A binder at this site has to cover a surface of mixed chemistry, where helices and a neighboring strand set nonpolar side chains and glycines among charged and amide groups. Burying the nonpolar parts is generally favorable, while polar groups need either water or a new partner. The target is an ABM domain-containing protein, and the binder is a nanobody.

Target sequence: MKEKLVVVATVIAHQGKEDQLREALLELVSFAKTEPGFVQYDLHVSLERSGEFVFYEIWEDEQSLDLHNNTDSMKAFGAKAGQWIQSVTLNKYKRIS

Starting nanobody: EVQLLESGGGEVQPGGSLRLSCAASGFTFSSYDMSWYRQAPGKQREWVSHIFLDGTTIYAESVKGRFTISRDNAKNTLYLQMSSLRAEDTAVYYCARSEGGSFFALAVWGQGTLVTVKP

Folding the sequences together gives this model.
């Protein structure tokens, strides 16, 4: 069985930028689903903390994730939304079940 | 040990210019994207600019056209050329190394250098 790369990314908006960031993240989801090596790219909002979002991502391999992070669409997202982001934490996993 | 050391801050009149430097050591500088952030008194740290490995640069809207990020891989140094400075640019400026090519995930920060734009 070929192991996929699992990524969990937590994105926290600056106060007052939650709606703008949410819209930009949804656009990013639409783009990510068209990329080579895409398996899953789901955006979640925190039920407990305003302005906190979580991506659950599955990519074919680390190379596919690297390509995603260097696309023109990712750069355009960064230019637009980087000012709305307080922080990002990104962790990589392998499924073991 | 991975280190980032900012310099070049100081006092400047409105409309003036400054060049900030960030000396990097303890890692392969050319293998990482780099960013500038700033934090004004009483405010949250905010993103200013980012440079990708392929040389592409992006800027926060508030500084676009006035600030230029660049790097010199031979000198392990990141730069921020600031021009047309305004009072709202007063802040401590930090350089940051992006983790694993991830634009937004930042694990290594410098100590900061203060830029003061006098009213």
């Amino acid at each position: 069985m070929k192991e996929k790369l699992v990524v969990v990314a937590t994105v926290i908006a600056h106060q007052g930028k939650e709606d703008q960031l949410r819209e930009a993240l949804l656009e990013l989801v639409s783009f990510a689903k068209t990329e080579p090596g895409f398996v899953q790219y789901d955006l979640h909002v925190s039920l407990e903390r305003s302005g906190e979002f979580v991506f659950y991502e599955i990519w074919e391999d680390e190379q596919s994730l690297d390509l995603h992070n260097n696309t023109d669409s990712m750069k355009a997202f960064g230019a637009k939304a980087g000012q709305w982001i307080q922080s990002v934490t990104l962790n990589k996993y392998k499924r073991i079940s | 040990e991975v280190q980032l050391l900012e310099s070049g801050g100081g006092e400047v009149q409105p409309g003036g210019s400054l060049r900030l430097s960030c000396a990097a050591s303890g890692f392969t500088f050319s293998s990482y994207d780099m960013s500038w952030y700033r934090q004004a008194p009483g405010k949250q740290r905010e993103w200013v600019s980012h440079i990708f490995l392929d040389g592409t640069t992006i800027y926060a809207e508030s500084v676009k056209g006035r600030f230029t990020i660049s790097r010199d891989n031979a000198k392990n140094t990141l730069y921020l050329q600031m021009s047309s400075l305004r009072a709202e640019d007063t802040a401590v400026y930090y350089c940051a190394r992006s983790e694993g090519g991830s634009f937004f995930a930042l694990a290594v920060w410098g100590q900061g250098t203060l830029v003061t734009v006098k009213p």

All structures and binding outcomes here come from computation rather than measurement. Residues are numbered sequentially along each chain, not by an antibody scheme. Each design is compared with the template, meaning the best design so far.

Is the design with alanine in place of Phe104 worse at binding than the starting template?

Prediction: Yes, far worse. In the binder's CDR3 loop, Phe104 rests against the target's Phe77, Gly78, Gly82, Ile85 and Val88. With alanine, no reliable binding arrangement emerges, probably because a methyl group covers too little of this nonpolar patch.

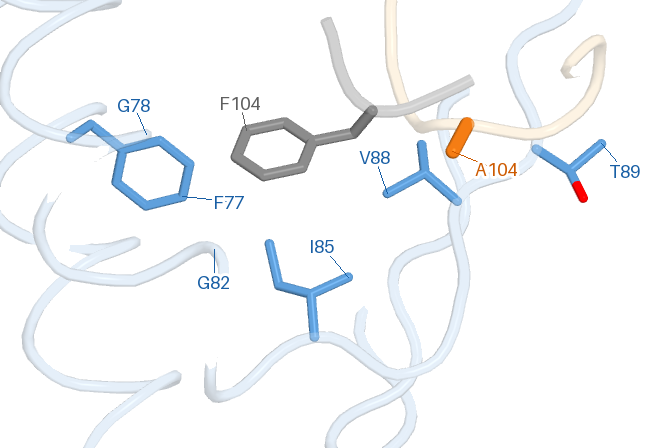
Alanine (orange) in place of Phe104 (gray), overlaid on the template's pose, with target Phe77, Gly78, Gly82, Ile85, Val88 and Thr89 in blue. These views use one predicted model apiece and draw its polar contacts as dashes; some don't hold up in repeat predictions, and the text doesn't count them.

What change in affinity results from glutamate in place of Phe52?

Prediction: Affinity falls sharply. This CDR2 ring lies against target Lys75, and the mutant cannot be placed with confidence. Although glutamate complements lysine's charge, the position may need to cover lysine's hydrocarbon stem instead.

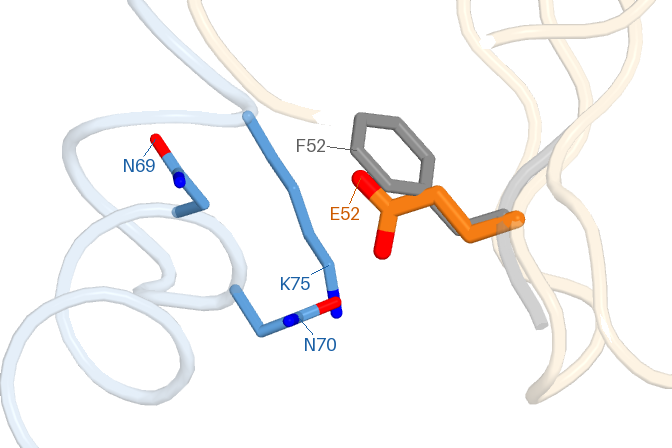
Glutamate in place of Phe52, overlaid on the template's pose, with target Asn69, Asn70 and Lys75.

Does leucine in place of both Ile58 and Phe103 bring a gain in affinity?

Prediction: No, it greatly reduces affinity. Position 58 in CDR2 still meets target Gly78 and Ala79, and position 103 in CDR3 still meets Gly78. These unchanged contacts do not explain the loss, and neither mutation can be blamed alone.

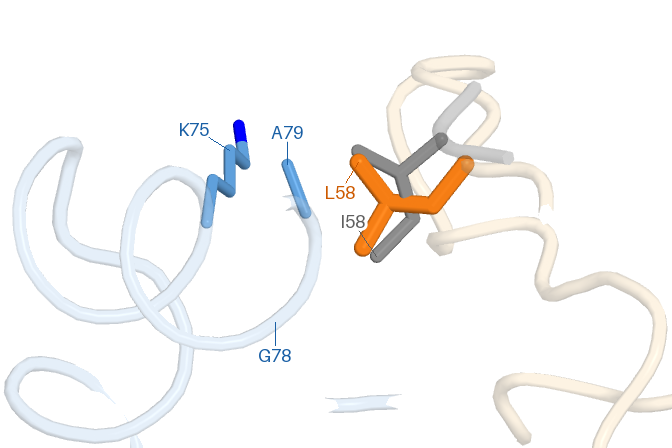
Leucine in place of Ile58, with target Lys75, Gly78 and Ala79.

Does lysine in place of Gly100 reduce the binder's affinity?

Prediction: No, it raises it. The CDR3 glycine only grazes target Asp66, whereas the lysine makes a backbone hydrogen bond with target Lys92. Binder Ser102 also gains contact with target Leu90, suggesting that the loop settles better along the strand. This design becomes the template.

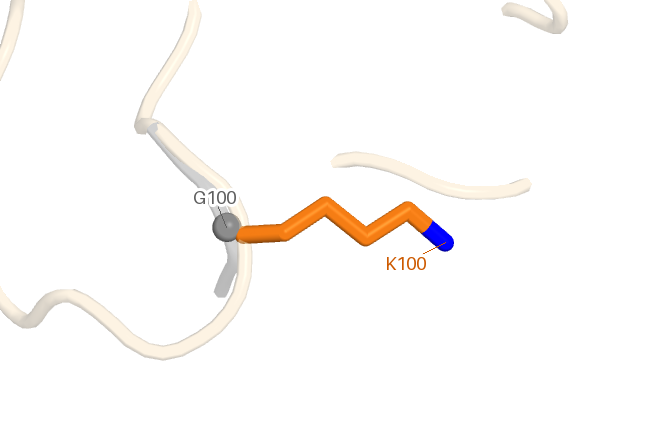
Lysine in place of Gly100, with no target residue near enough to draw.

Are proline in place of Leu53 and aspartate in place of Ala107 together likely to hurt the interaction?

Prediction: No, they should help. Neither original residue has a steady target contact. Pro53 in CDR2 now brushes target Asn70, while Asp107 in CDR3 remains unengaged. The contacts explain little, and the credit cannot be divided. Both mutations are carried forward.

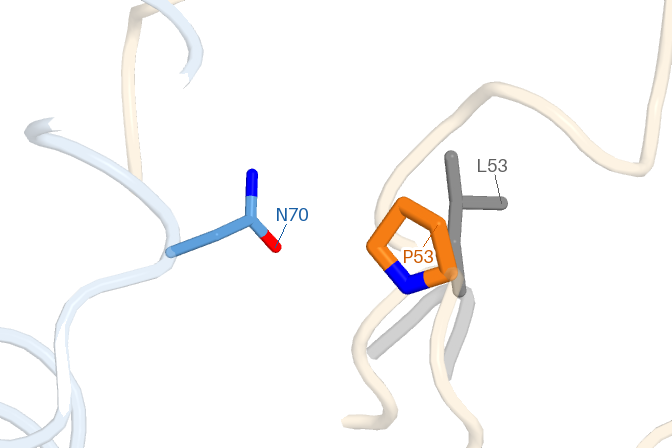
Proline in place of Leu53, with target Asn70.

Were the binder to carry asparagine in place of Thr56, how would it fare?

Prediction: Likely worse than the template. Thr56 in CDR2 both touches target Lys75 and hydrogen-bonds to it. Asparagine keeps the contact but loses the bond, which may account for the decline.

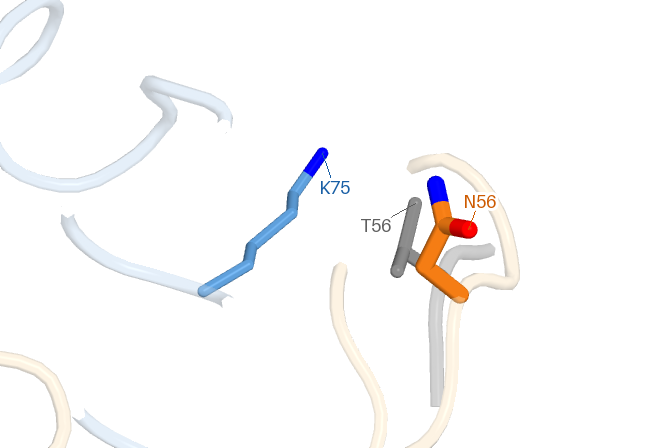
Asparagine in place of Thr56, with target Lys75.

Is the design with aspartate in place of Phe52 worse at binding than the template?

Prediction: Yes, much worse. Without the ring against target Lys75, no dependable complex emerges. As with glutamate, an acid seems a poor substitute for a broad nonpolar face.

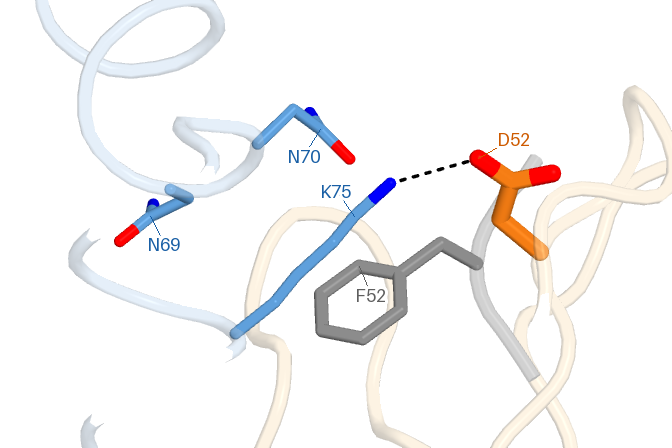
Aspartate in place of Phe52, with target Asn69, Asn70 and Lys75.

How does affinity change with leucine in place of Phe104?

Prediction: Affinity rises. The ring sits against target Gly78, Gly82, Ile85 and Val88, while leucine only skims the last three. Lighter contact does not itself explain a gain, but leucine may fit more easily while retaining nonpolar bulk that alanine lacks. Leu104 joins the template.

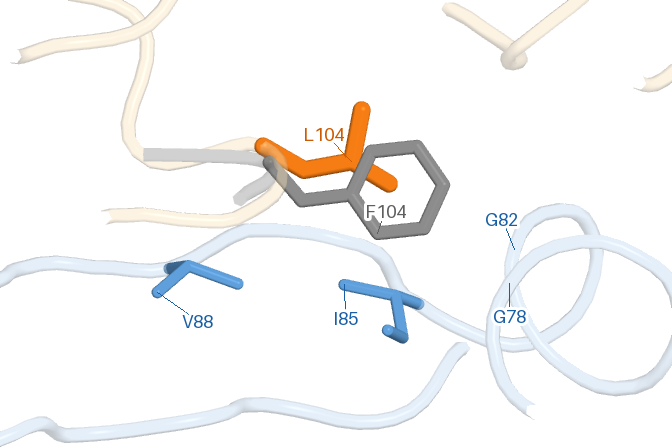
Leucine in place of Phe104, with target Gly78, Gly82, Ile85 and Val88.

Do methionine in place of Phe52 and aspartate in place of Ser102 improve affinity?

Prediction: No, they reduce it severely. In the template, Phe52 meets target Lys75 and Ser102 meets target Leu90, but the mutant's placement is uncertain. Losing the ring, putting a charge beside leucine, or both could be responsible.

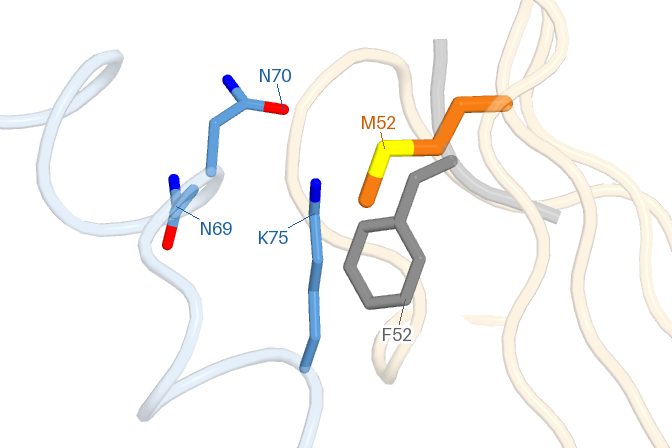
Methionine in place of Phe52, with target Asn69, Asn70 and Lys75.

Do tyrosine in place of Phe52 and leucine in place of Ala105 reduce affinity?

Prediction: Yes, greatly. Tyrosine stays against target Lys75, and position 105 in CDR3 extends its reach from target Val88 to Thr89 and Leu90. Binder Phe103 trades target Met74 for Gly82, and binder Leu104 settles onto target Ile85. Meanwhile Lys100 loses its bond to target Lys92, and Ser102 leaves target Leu90. The larger residue at 105 may displace the loop, though tyrosine could also contribute.

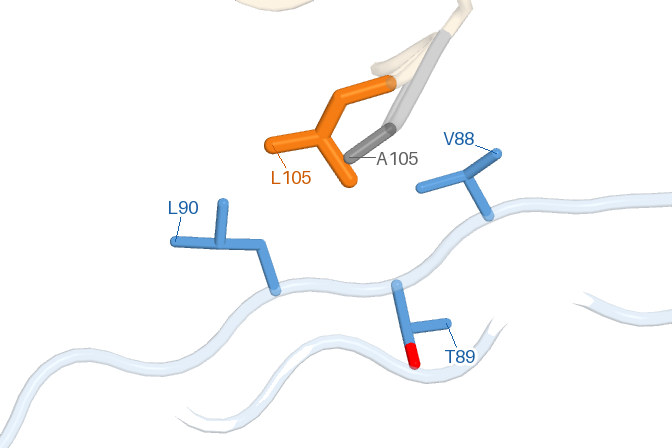
Leucine in place of Ala105, with target Val88, Thr89 and Leu90.

Is alanine in place of Tyr59 likely to hurt the interaction?

Prediction: No, it probably stays about the same. Either residue at this CDR2 position makes only glancing contact with target Ala79, so the ring appears to add little. The template keeps tyrosine.

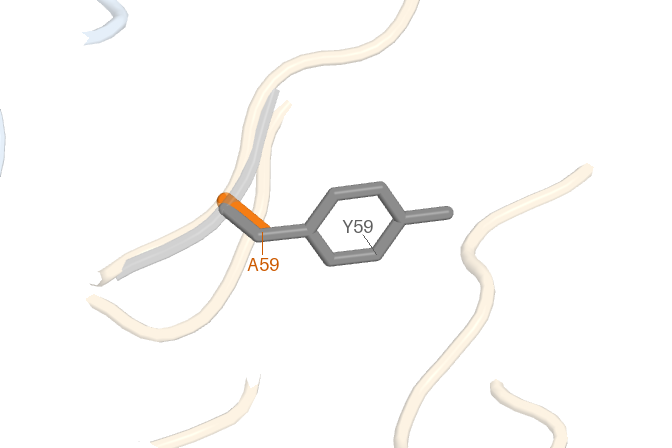
Alanine in place of Tyr59, with no target residue near enough to draw.

Were the binder to carry tryptophan in place of Asp54, how would it compare with the template?

Prediction: Likely far worse. Asp54 in CDR2 forms a salt bridge with target Lys75, and the mutant finds no convincing way to sit on the target. The lost charge, the added bulk, or both may be the cause.

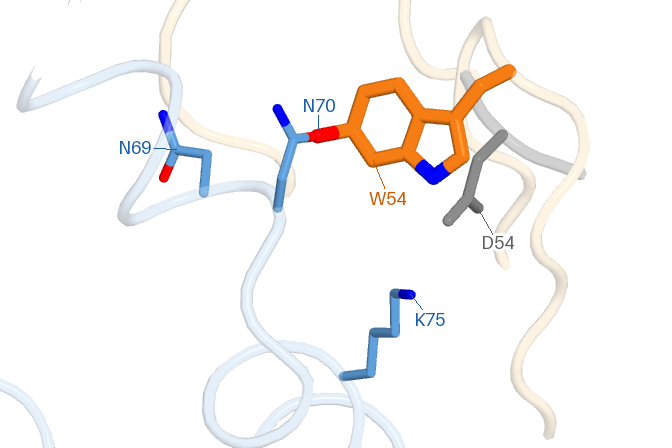
Tryptophan in place of Asp54, with target Asn69, Asn70 and Lys75.

Is the design with asparagine in place of Pro53 worse at binding than the template?

Prediction: No, it is roughly equivalent. Both residues lightly touch target Asn70, which suggests that proline's rigidity is not essential to CDR2. The template retains proline.

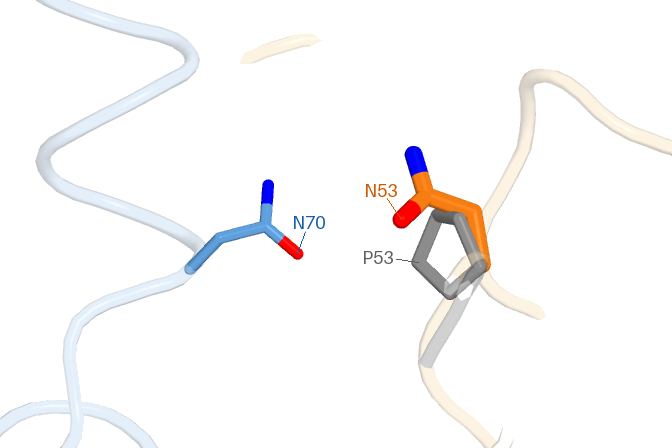
Asparagine in place of Pro53, with target Asn70.

What happens to affinity with tryptophan in place of Lys100 and leucine in place of Ser102?

Prediction: It falls steeply. Position 100 exchanges its backbone hydrogen bond to target Lys92 for contact with target Glu62 and Asp66. Position 102 keeps target Leu90 and adds Leu65. The lost bond or crowding of CDR3 may outweigh the new contacts, but the two mutations' effects cannot be separated.

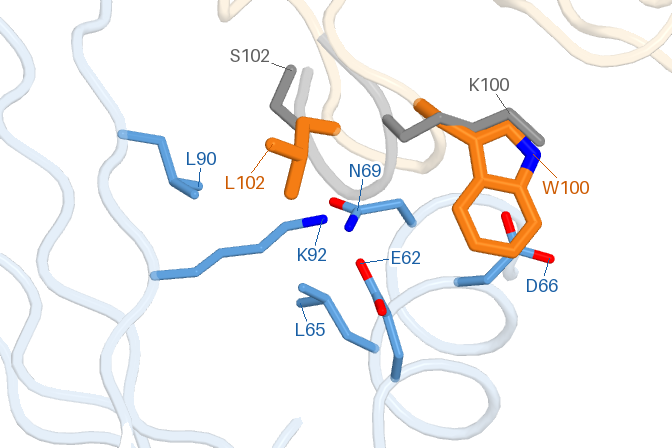
Tryptophan in place of Lys100 and leucine in place of Ser102, with target Glu62, Leu65, Asp66, Asn69, Leu90 and Lys92.

Is tyrosine in place of Phe103 a gain-of-affinity mutation?

Prediction: No, it reduces affinity. Both rings lie against target Met74, Phe77 and Gly78. Tyrosine adds a backbone hydrogen bond with target Asn69 and a bond to the backbone of Gly78, while binder Leu104 closes on target Ile85. These gains do not explain the decline, though stripping water from the hydroxyl may cost more than bonding repays.

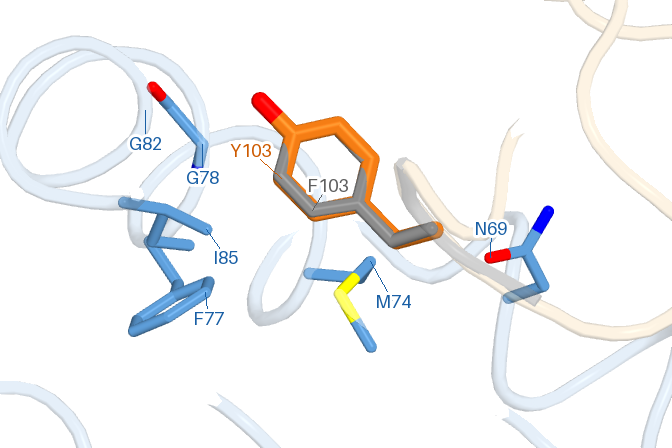
Tyrosine in place of Phe103, with target Asn69, Met74, Phe77, Gly78, Gly82 and Ile85.

Does glutamate in place of Tyr59 reduce the binder's affinity?

Prediction: No, it leaves it about as is. Glutamate, like tyrosine and alanine, scarcely reaches target Ala79, consistent with a tolerant position at the rim. The template is unchanged.

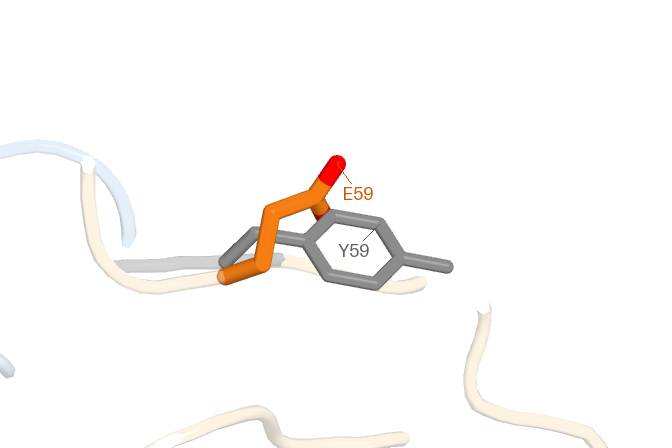
Glutamate in place of Tyr59, with no target residue near enough to draw.

The best design overall carries proline in place of Leu53, lysine in place of Gly100, leucine in place of Phe104 and aspartate in place of Ala107. It is predicted to bind far better than the start, with a confidently modelled interface.

Final sequence: EVQLLESGGGEVQPGGSLRLSCAASGFTFSSYDMSWYRQAPGKQREWVSHIFPDGTTIYAESVKGRFTISRDNAKNTLYLQMSSLRAEDTAVYYCARSEKGSFLALDVWGQGTLVTVKP

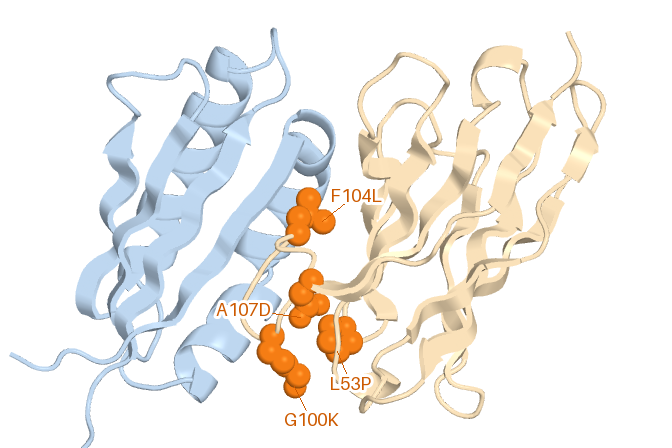
The final complex, with the target pale blue, the binder pale orange and the side chains that differ from the start as orange spheres.

The predictions favor a binder whose CDR2 surrounds target Lys75 with a nonpolar ring at 52, an acid at 54 and threonine at 56, although that threonine's hydrogen bond is absent from the final model. Binder Ile58 covers target Gly78 and Ala79. In the framework, left unvaried, Gln44 bonds to target His14, Trp47 rests on target Gly82 and Gln83, and Glu61 makes a backbone bond with that same glutamine.

In CDR3, the predictions favor phenylalanine at 103 against target Met74, Phe77 and Gly78, and a medium-sized nonpolar residue at 104. The small Ser102 and Ala105 lie on the target's strand, while Lys100 and Gly101 make backbone bonds with target Lys92 and Asn69, respectively.

Binder positions 53 and 59 appear tolerant. The changes to avoid, on these predictions, are acids at 52, tryptophan at 54, asparagine at 56, tyrosine at 103 and alanine at 104. Bulky replacements at 100, 102 and 105 also look unfavorable, though that evidence comes only from paired mutations.